The target was the acyl carrier protein from Enterobacterales.

Target sequence: MVDKIEARIFELVAPYNGRSWLTFKKPILTGDSSLNHTMKMDEQEAMDLLDEIFTEFHLEHDALDFSTYFPGSKTQSKPLTINMLIESAKAGRWLY

Starting nanobody, numbered sequentially along the chain: EVQLVESGGGLVQPGGSLRLSCAASGVDVSNYGMGWFRQAPGKGREFVATHVIDNGGGRTNYADSVKGRFTISRDNAGNSVYLQMNSLRAEDTAVYYCLFIRLSNGRYRDSDEYWGQGTQVTVSS

Structure prediction before any mutation:
Amino acid sequence: MVDKIEARIFELVAPYNGRSWLTFKKPILTGDSSLNHTMKMDEQEAMDLLDEIFTEFHLEHDALDFSTYFPGSKTQSKPLTINMLIESAKAGRWLY
Amino acid sequence: EVQLVESGGGLVQPGGSLRLSCAASGVDVSNYGMGWFRQAPGKGREFVATHVIDNGGGRTNYADSVKGRFTISRDNAGNSVYLQMNSLRAEDTAVYYCLFIRLSNGRYRDSDEYWGQGTQVTVSS
């Protein structure tokens, strides 16, 4: 059975899945893939995607602390995985 | 708007040489790649060579089939790229396409990829 929320989240994420200049291939995305580490999205791309997802699934935009995942000049960040988005969308609120 | 103008293709005998040129306009980014792909009749587009500018400086990469025979280079301004093709073989016959890629964190989306019109290279006795 295909989970409609899961499928929709992957559909929204897919346009941001870029190619590596080393291989000229896109990574295969799974629930364990992250916007910031696997996909290496820049901050503006991530803000746009998160805004789209949070708007569509009626999540509170200020519940996610963006700097936890995209800390600017800091070298450490928590992975923002596709599963986190899926589970939060299912719950109707940001869980993390 | 990025525009790419290719030149230097033609007919050459096996063992001969050609130099392809690609001039880019509308380029104003610090992280980008330029390079060459080729497409033989009835086949898919094949990687040939790239020259990439990133925070670590310039880097080059070549397909195994052309290593030692082809050399990619760029001019001092960095908006033109050249492919010196030596020891040409019949299997090098293809349309050669110039490619410009705008990079973000070592990656690019389809909308960040720009192609030239192609220049024919024919290697035949």
């Amino acid at each position: 059975m295909v989970d409609k929320i899961e499928a929709r989240i992957f559909e929204l994420v897919a346009p941001y899945n870029g190619r590596s200049w080393l291989t000229f291939k896109k990574p295969i995305l799974t629930g364990d893939s992250s916007l910031n580490h696997t996909m290496k999205m820049d901050e503006q791309e991530a803000m746009d995607l998160l805004d789209e997802i949070f708007t569509e699934f009626h999540l509170e935009h200020d519940a996610l602390d963006f700097s936890t995942y995209f800390p600017g000049s800091k070298t450490q960040s928590k992975p923002l995985t596709i599963n986190m988005l899926i589970e939060s969308a299912k719950a109707g609120r940001w869980l993390y | 708007e990025v525009q790419l103008v290719e030149s230097g293709g033609g007919l050459v005998q096996p063992g001969g040489s050609l130099r392809l040129s690609c001039a880019a306009s509308g380029v104003d980014v610090s992280n980008y790649g330029m390079g060459w792909f080729r497409q033989a009749p009835g086949k898919g587009r094949e990687f040939v060579a790239t020259h990439v500018i990133d925070n670590g400086g310039g880097r080059t990469n070549y397909a195994d089939s052309v290593k030692g025979r082809f050399t990619i280079s760029r001019d001092n301004a960095g908006n033109s790229v050249y492919l010196q093709m030596n020891s040409l073989r019949a299997e090098d016959t293809a349309v050669y396409y110039c490619l410009f890629i705008r990079l973000s964190n070592g990656r690019y989306r389809d909308s960040d990829e720009y192609w030239g019109q192609g220049t024919q290279v024919t290697v035949s006795s």

All structures and binding effects here were computed, and it would take experiments to confirm them.

## Position 109

The first mutant, R109N in the nanobody's CDR3, was a poorer predicted binder than the starting design, our initial reference. The arginine had packed against target Y16 and formed a salt bridge with target E45. Asparagine is shorter and uncharged, so it probably could replace neither interaction, and the model found no reliable binding pose.

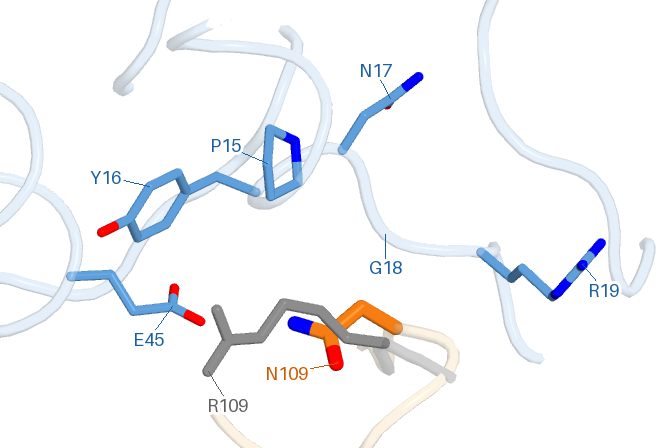
R109N, laid onto the reference pose, is shown with target Y16 and E45, with the old side chain gray, the new one orange and target residues blue. Throughout, dashed lines are the polar contacts of just the one model drawn; the text follows the consensus of the predictions, so the two can differ.

## Positions 108 and 110

Pairing Y108F with D110E, both in CDR3, left the ranking about level, and we kept the reference. Phenylalanine preserved the tyrosine's backbone hydrogen bond to target R19 and its packing against target R19, W21 and F24, and also reached S20. The hydroxyl therefore seemed dispensable. Glutamate only grazed target R19, where aspartate had made a salt bridge, and framework F47 lost contact with target F24.

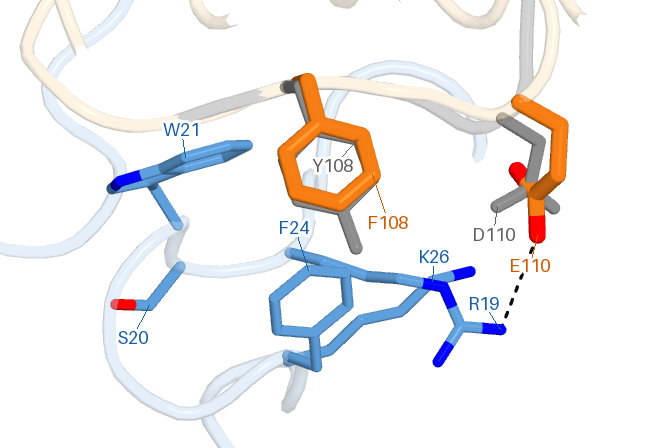
Y108F and D110E are shown with target R19, S20, W21, F24 and K26.

## Positions 101, 107 and 108

The CDR3 triple mutant I101L, R107I and Y108L was disfavored by the calculation, which could not place it with confidence. I101 had only brushed target F24, but R107 had lain against target R19 and K40, and Y108 against R19, W21 and F24. Losing a long charged side chain and an aromatic ring may have mattered most, though the three effects could not be separated.

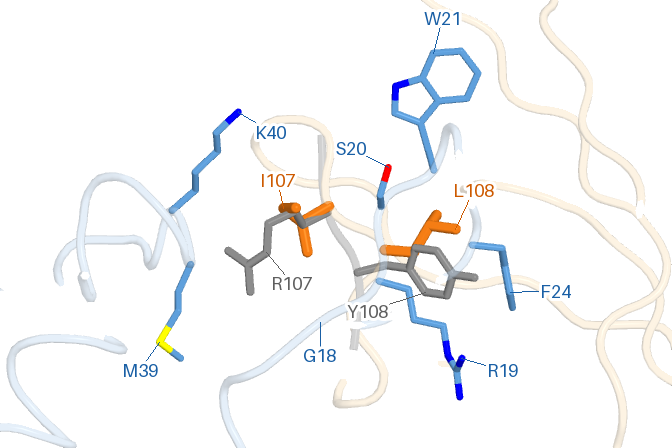
R107I and Y108L are shown with target R19, W21, F24 and K40.

## Serine at 106

G106S, in CDR3, ranked lower and gave no dependable pose. The glycine had made a backbone-to-backbone hydrogen bond with target W21. Serine has the same backbone groups, so the trouble may have been its added bulk or its narrower range of backbone angles.

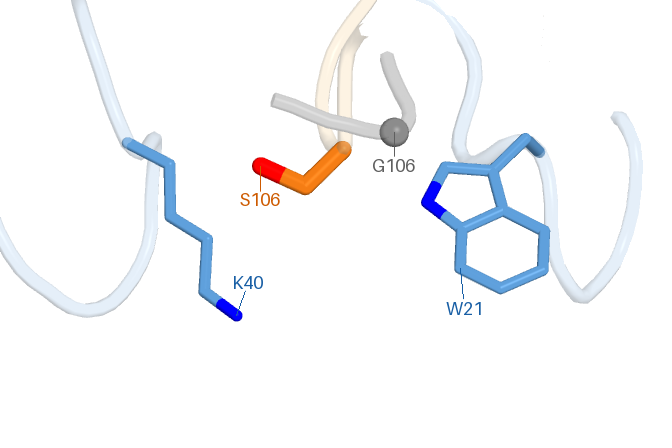
G106S is shown with target W21 and K40.

## Leucine at 106

With G106L, the nanobody was less likely to bind, by the model. Leucine put a bulky hydrophobic group where glycine's backbone had met that of target W21, and no convincing pose emerged. Since polar and nonpolar replacements had both fared poorly, polarity seemed an unlikely explanation.

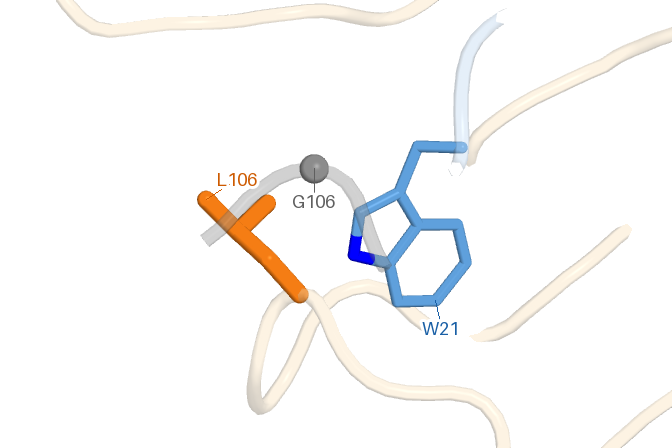
G106L is shown with target W21.

## Positions 50 and 108

Combining T50E in CDR2 with Y108Q gave a poorer predicted binder with an uncertain pose. Both original residues had packed against target F24, and Y108 against target R19 and W21 too. Placing a negative charge beside an aromatic patch while removing a ring was plausibly a poor match, although either mutation could have been responsible.

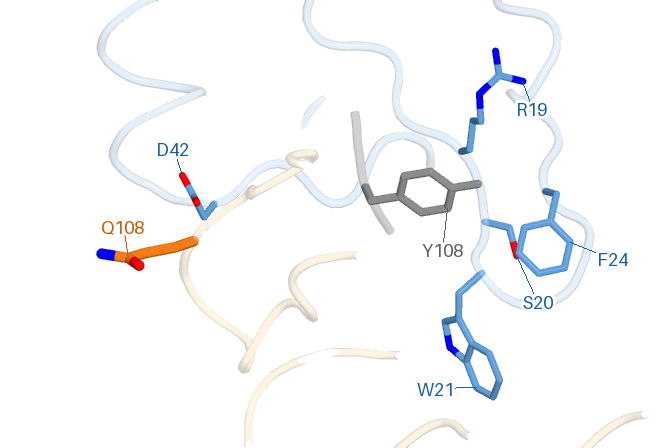
Y108Q, laid onto the reference pose, is shown with target R19, W21 and F24.

## Alanine at 106

The calculation disfavored G106A. Alanine adds just a methyl group, yet the model could no longer settle on a pose. This suggested that the close backbone pairing with target W21 suited glycine in particular, for its size, its flexibility or both.

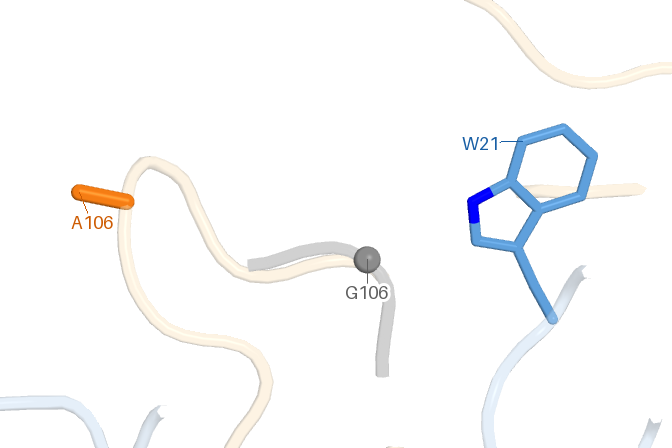
G106A, laid onto the reference pose, is shown with target W21.

## Positions 103 and 108

L103I with Y108F, both in CDR3, ranked higher and became the reference. Isoleucine packed against target W21 as leucine had, while F108 kept the tyrosine's contacts and added target S20.

Elsewhere in the loop, E113 gained a salt bridge with target R19 and R109 packed against target E45, though D112 also came near that like-charged residue. A subtle repositioning of CDR3 may have helped, but neither mutation was tested alone.

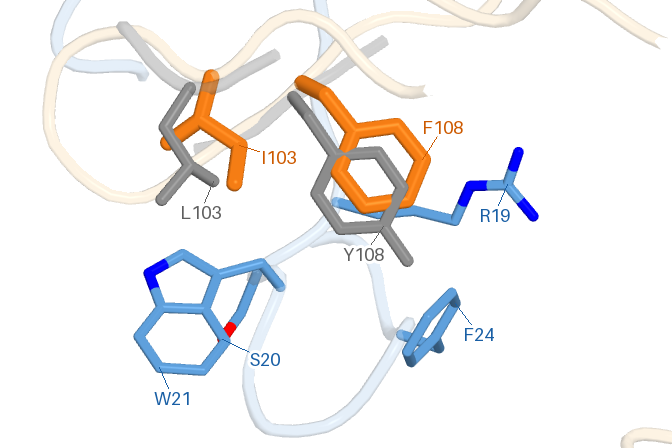
Y108F and L103I are shown with target R19, S20, W21 and F24.

## Position 59

R59Y, in CDR2, made a better predicted binder and was carried forward. Both side chains packed against target W21, but tyrosine's flat, uncharged ring may have fitted the indole more snugly than a flexible arginine. The binder's D54 also began to pack against that tryptophan and hydrogen-bond to it, so some of the benefit may have been indirect.

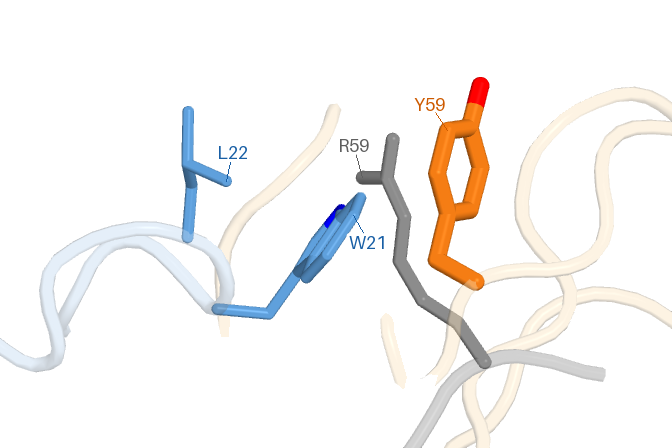
R59Y is shown with target W21 and L22.

## Positions 55, 101 and 108

The mutant carrying N55G, I101F and F108Y was favored by the calculation, and we took all three into the reference. Where I101 had scarcely reached target W21, phenylalanine packed against both W21 and F24. The binder's F47 and T50 also regained contact with target F24.

Position 55, in CDR2, had no lasting target contact before or after, and the restored Y108 made the same contacts as phenylalanine. Fuller aromatic packing by F101 was thus an attractive explanation, but its contribution was not isolated.

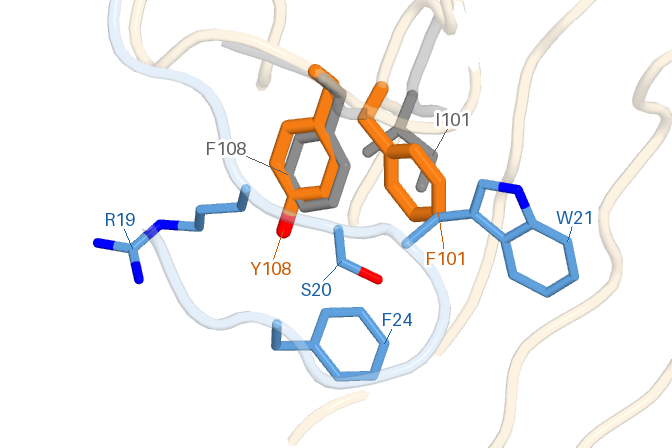
F108Y and I101F are shown with target R19, W21 and F24.

## Position 107

R107S ranked far lower. In the reference, this arginine packed against target G18 and K40, hydrogen-bonded to the backbone of target M39 and K40, and formed a salt bridge with target E45. Serine kept only the G18 contact.

The hydrogen bonds from S104 to target D42 and from G106 to target W21 disappeared too. Arginine's reach and charge apparently anchored the surrounding loop as well.

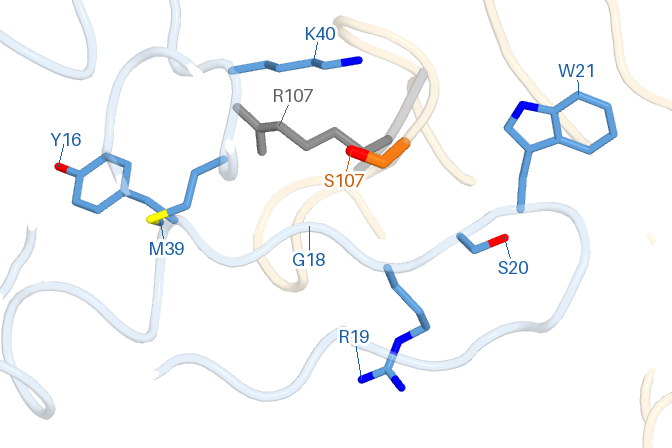
R107S is shown with target G18, W21, M39 and K40.

## Isoleucine at 109

By the model, R109I was much less likely to bind, and its pose was unresolved. The arginine had been hydrogen-bonding to the backbone of target P15, besides packing against Y16 and pairing with E45. Isoleucine can pack but offers neither charge nor a side-chain hydrogen bond. Together with R109N, this pointed to a need for a long, positive side chain.

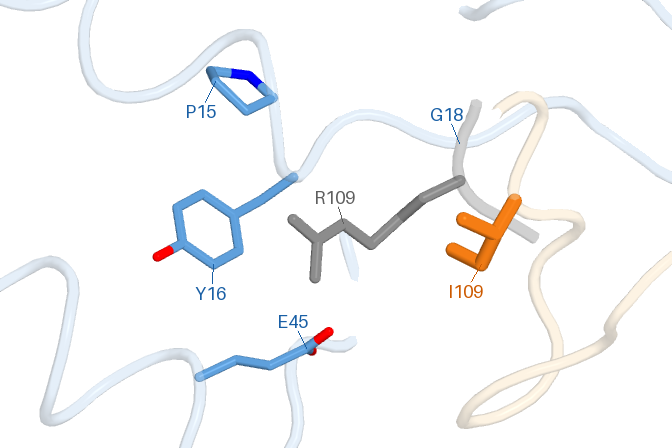
R109I is shown with target P15, Y16 and E45.

## Position 113

E113D, in CDR3, was a much poorer predicted binder, with no trustworthy pose. The mutation kept the charge and removed one methylene from a side chain that by then only skimmed target R19. The contacts did not explain so large an effect.

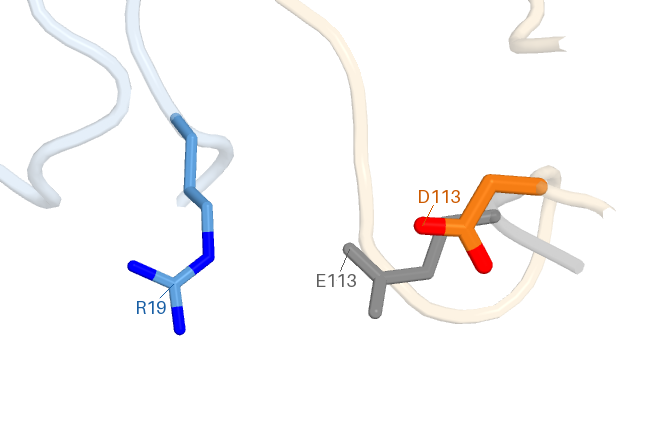
E113D is shown with target R19.

## Positions 54, 103 and 107

Together, D54Y, I103V and R107V were strongly disfavored. In CDR2, Y54 traded a hydrogen bond to target W21 for packing, and V103 still touched that tryptophan. V107 packed against target G18, R19 and K40 but lacked arginine's hydrogen bonds and salt bridge.

Although R109 made extra contacts, S104 and G106 lost their hydrogen bonds to the target, just as with R107S. That resemblance implicated position 107 without clearing the other mutations.

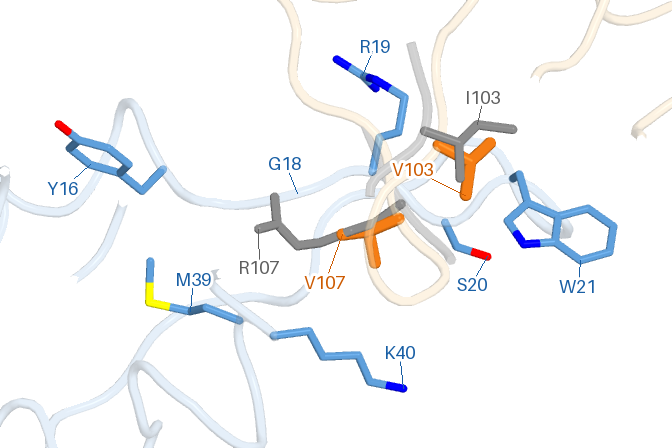
R107V and I103V are shown with target G18, R19, W21 and K40.

## Positions 59, 101 and 105

The combination of Y59R, F101A and N105G ranked lower. R59 had no stable target contact, A101 reached target W21 but not F24, and G105 gave up asparagine's packing and hydrogen bond with target K40. D54 also lost its bond to target W21, and R107 its salt bridge with target E45. New contacts from the binder's T50, L99 and R107 apparently could not compensate.

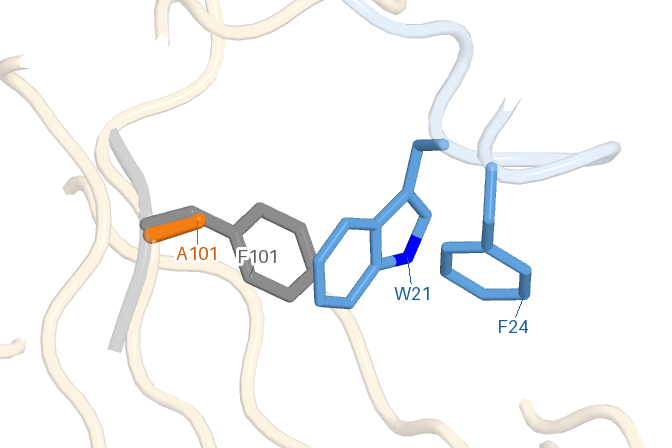
F101A is shown with target W21 and F24.

## Positions 59, 101 and 110

The calculation strongly disfavored the mutant with Y59L, F101R and D110N. L59 packed against target L22 instead of W21, and R101 kept W21 but lost F24, as did framework F37. Neutral N110 gave up aspartate's salt bridges with target R19 and K26. Despite a few new contacts elsewhere, both aromatic packing and charge pairing had thinned, and either could have driven the drop.

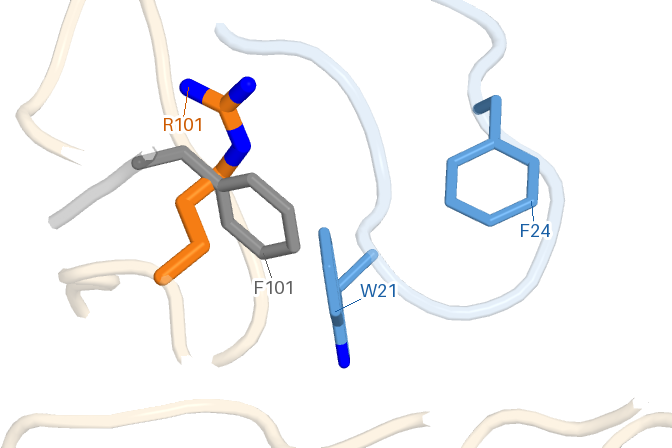
F101R is shown with target W21 and F24.

## Positions 101 and 105

F101R with N105H gave a far poorer predicted binder that the model could not confidently position. A charged side chain replaced the ring lying against target W21 and F24, while a bulkier histidine replaced the asparagine bonded to the backbone of target K40. Both mutants containing F101R had dropped sharply, hinting that charge was unwelcome there, but both carried other mutations.

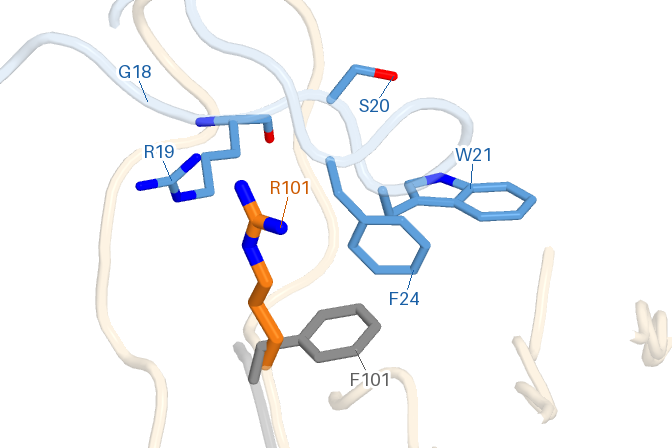
F101R, laid onto the reference pose, is shown with target W21 and F24.

## Positions 50 and 106

T50L with G106V ranked much lower. L50 still packed against target F24, and V106 kept the backbone hydrogen bond to target W21, so glycine was not essential for that bond. However, although other contacts appeared, hydrogen bonds were lost from D54, S104 and R107 to target W21, D42 and M39, respectively. Added bulk at either site may have pushed the surrounding residues out of alignment.

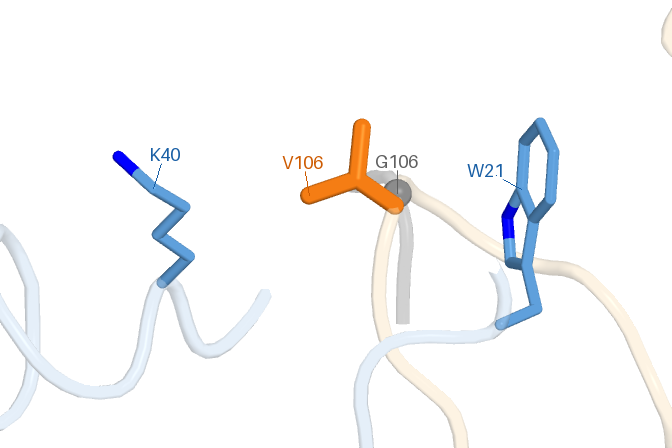
G106V is shown with target W21 and K40.

## The design and its target

The best design was the reference established by N55G, I101F and F108Y. It differed from the start by N55G, R59Y, I101F and L103I, ranked far higher, and had a confidently predicted interface.

Final sequence: EVQLVESGGGLVQPGGSLRLSCAASGVDVSNYGMGWFRQAPGKGREFVATHVIDGGGGYTNYADSVKGRFTISRDNAGNSVYLQMNSLRAEDTAVYYCLFFRISNGRYRDSDEYWGQGTQVTVSS

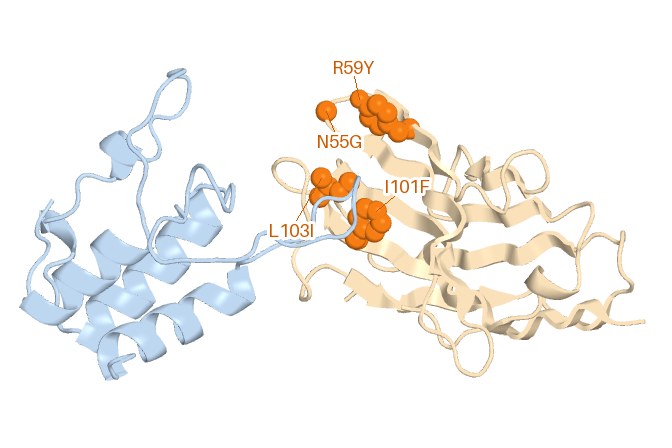
The final complex is shown with the target pale blue, the binder pale orange and the side chains that differ from the start as orange spheres.

Overall, the predictions favored enclosing target W21 and F24 with aromatic and other uncharged side chains. Binder V52, Y59 and I103 met W21, with D54 adding a hydrogen bond. F37, F47 and T50 met F24, while F101 and Y108 spanned both rings. Either tyrosine or phenylalanine served at 108.

Around that core, they favored arginines at binder positions 107 and 109, reaching target E45 and nearby backbone groups. Glycine was preferred at 106, paired with the backbone of target W21. S104 and N105 supplied hydrogen bonds to target D42 and K40, and acidic D110 faced target R19 and K26.

The calculations argued against replacing either arginine with a shorter, neutral residue, adding a side chain at 106, or shortening E113. More tentatively, since these mutations came in combinations, they discouraged removing the rings at 59, 101 and 108, or placing a charge at 50 or 101.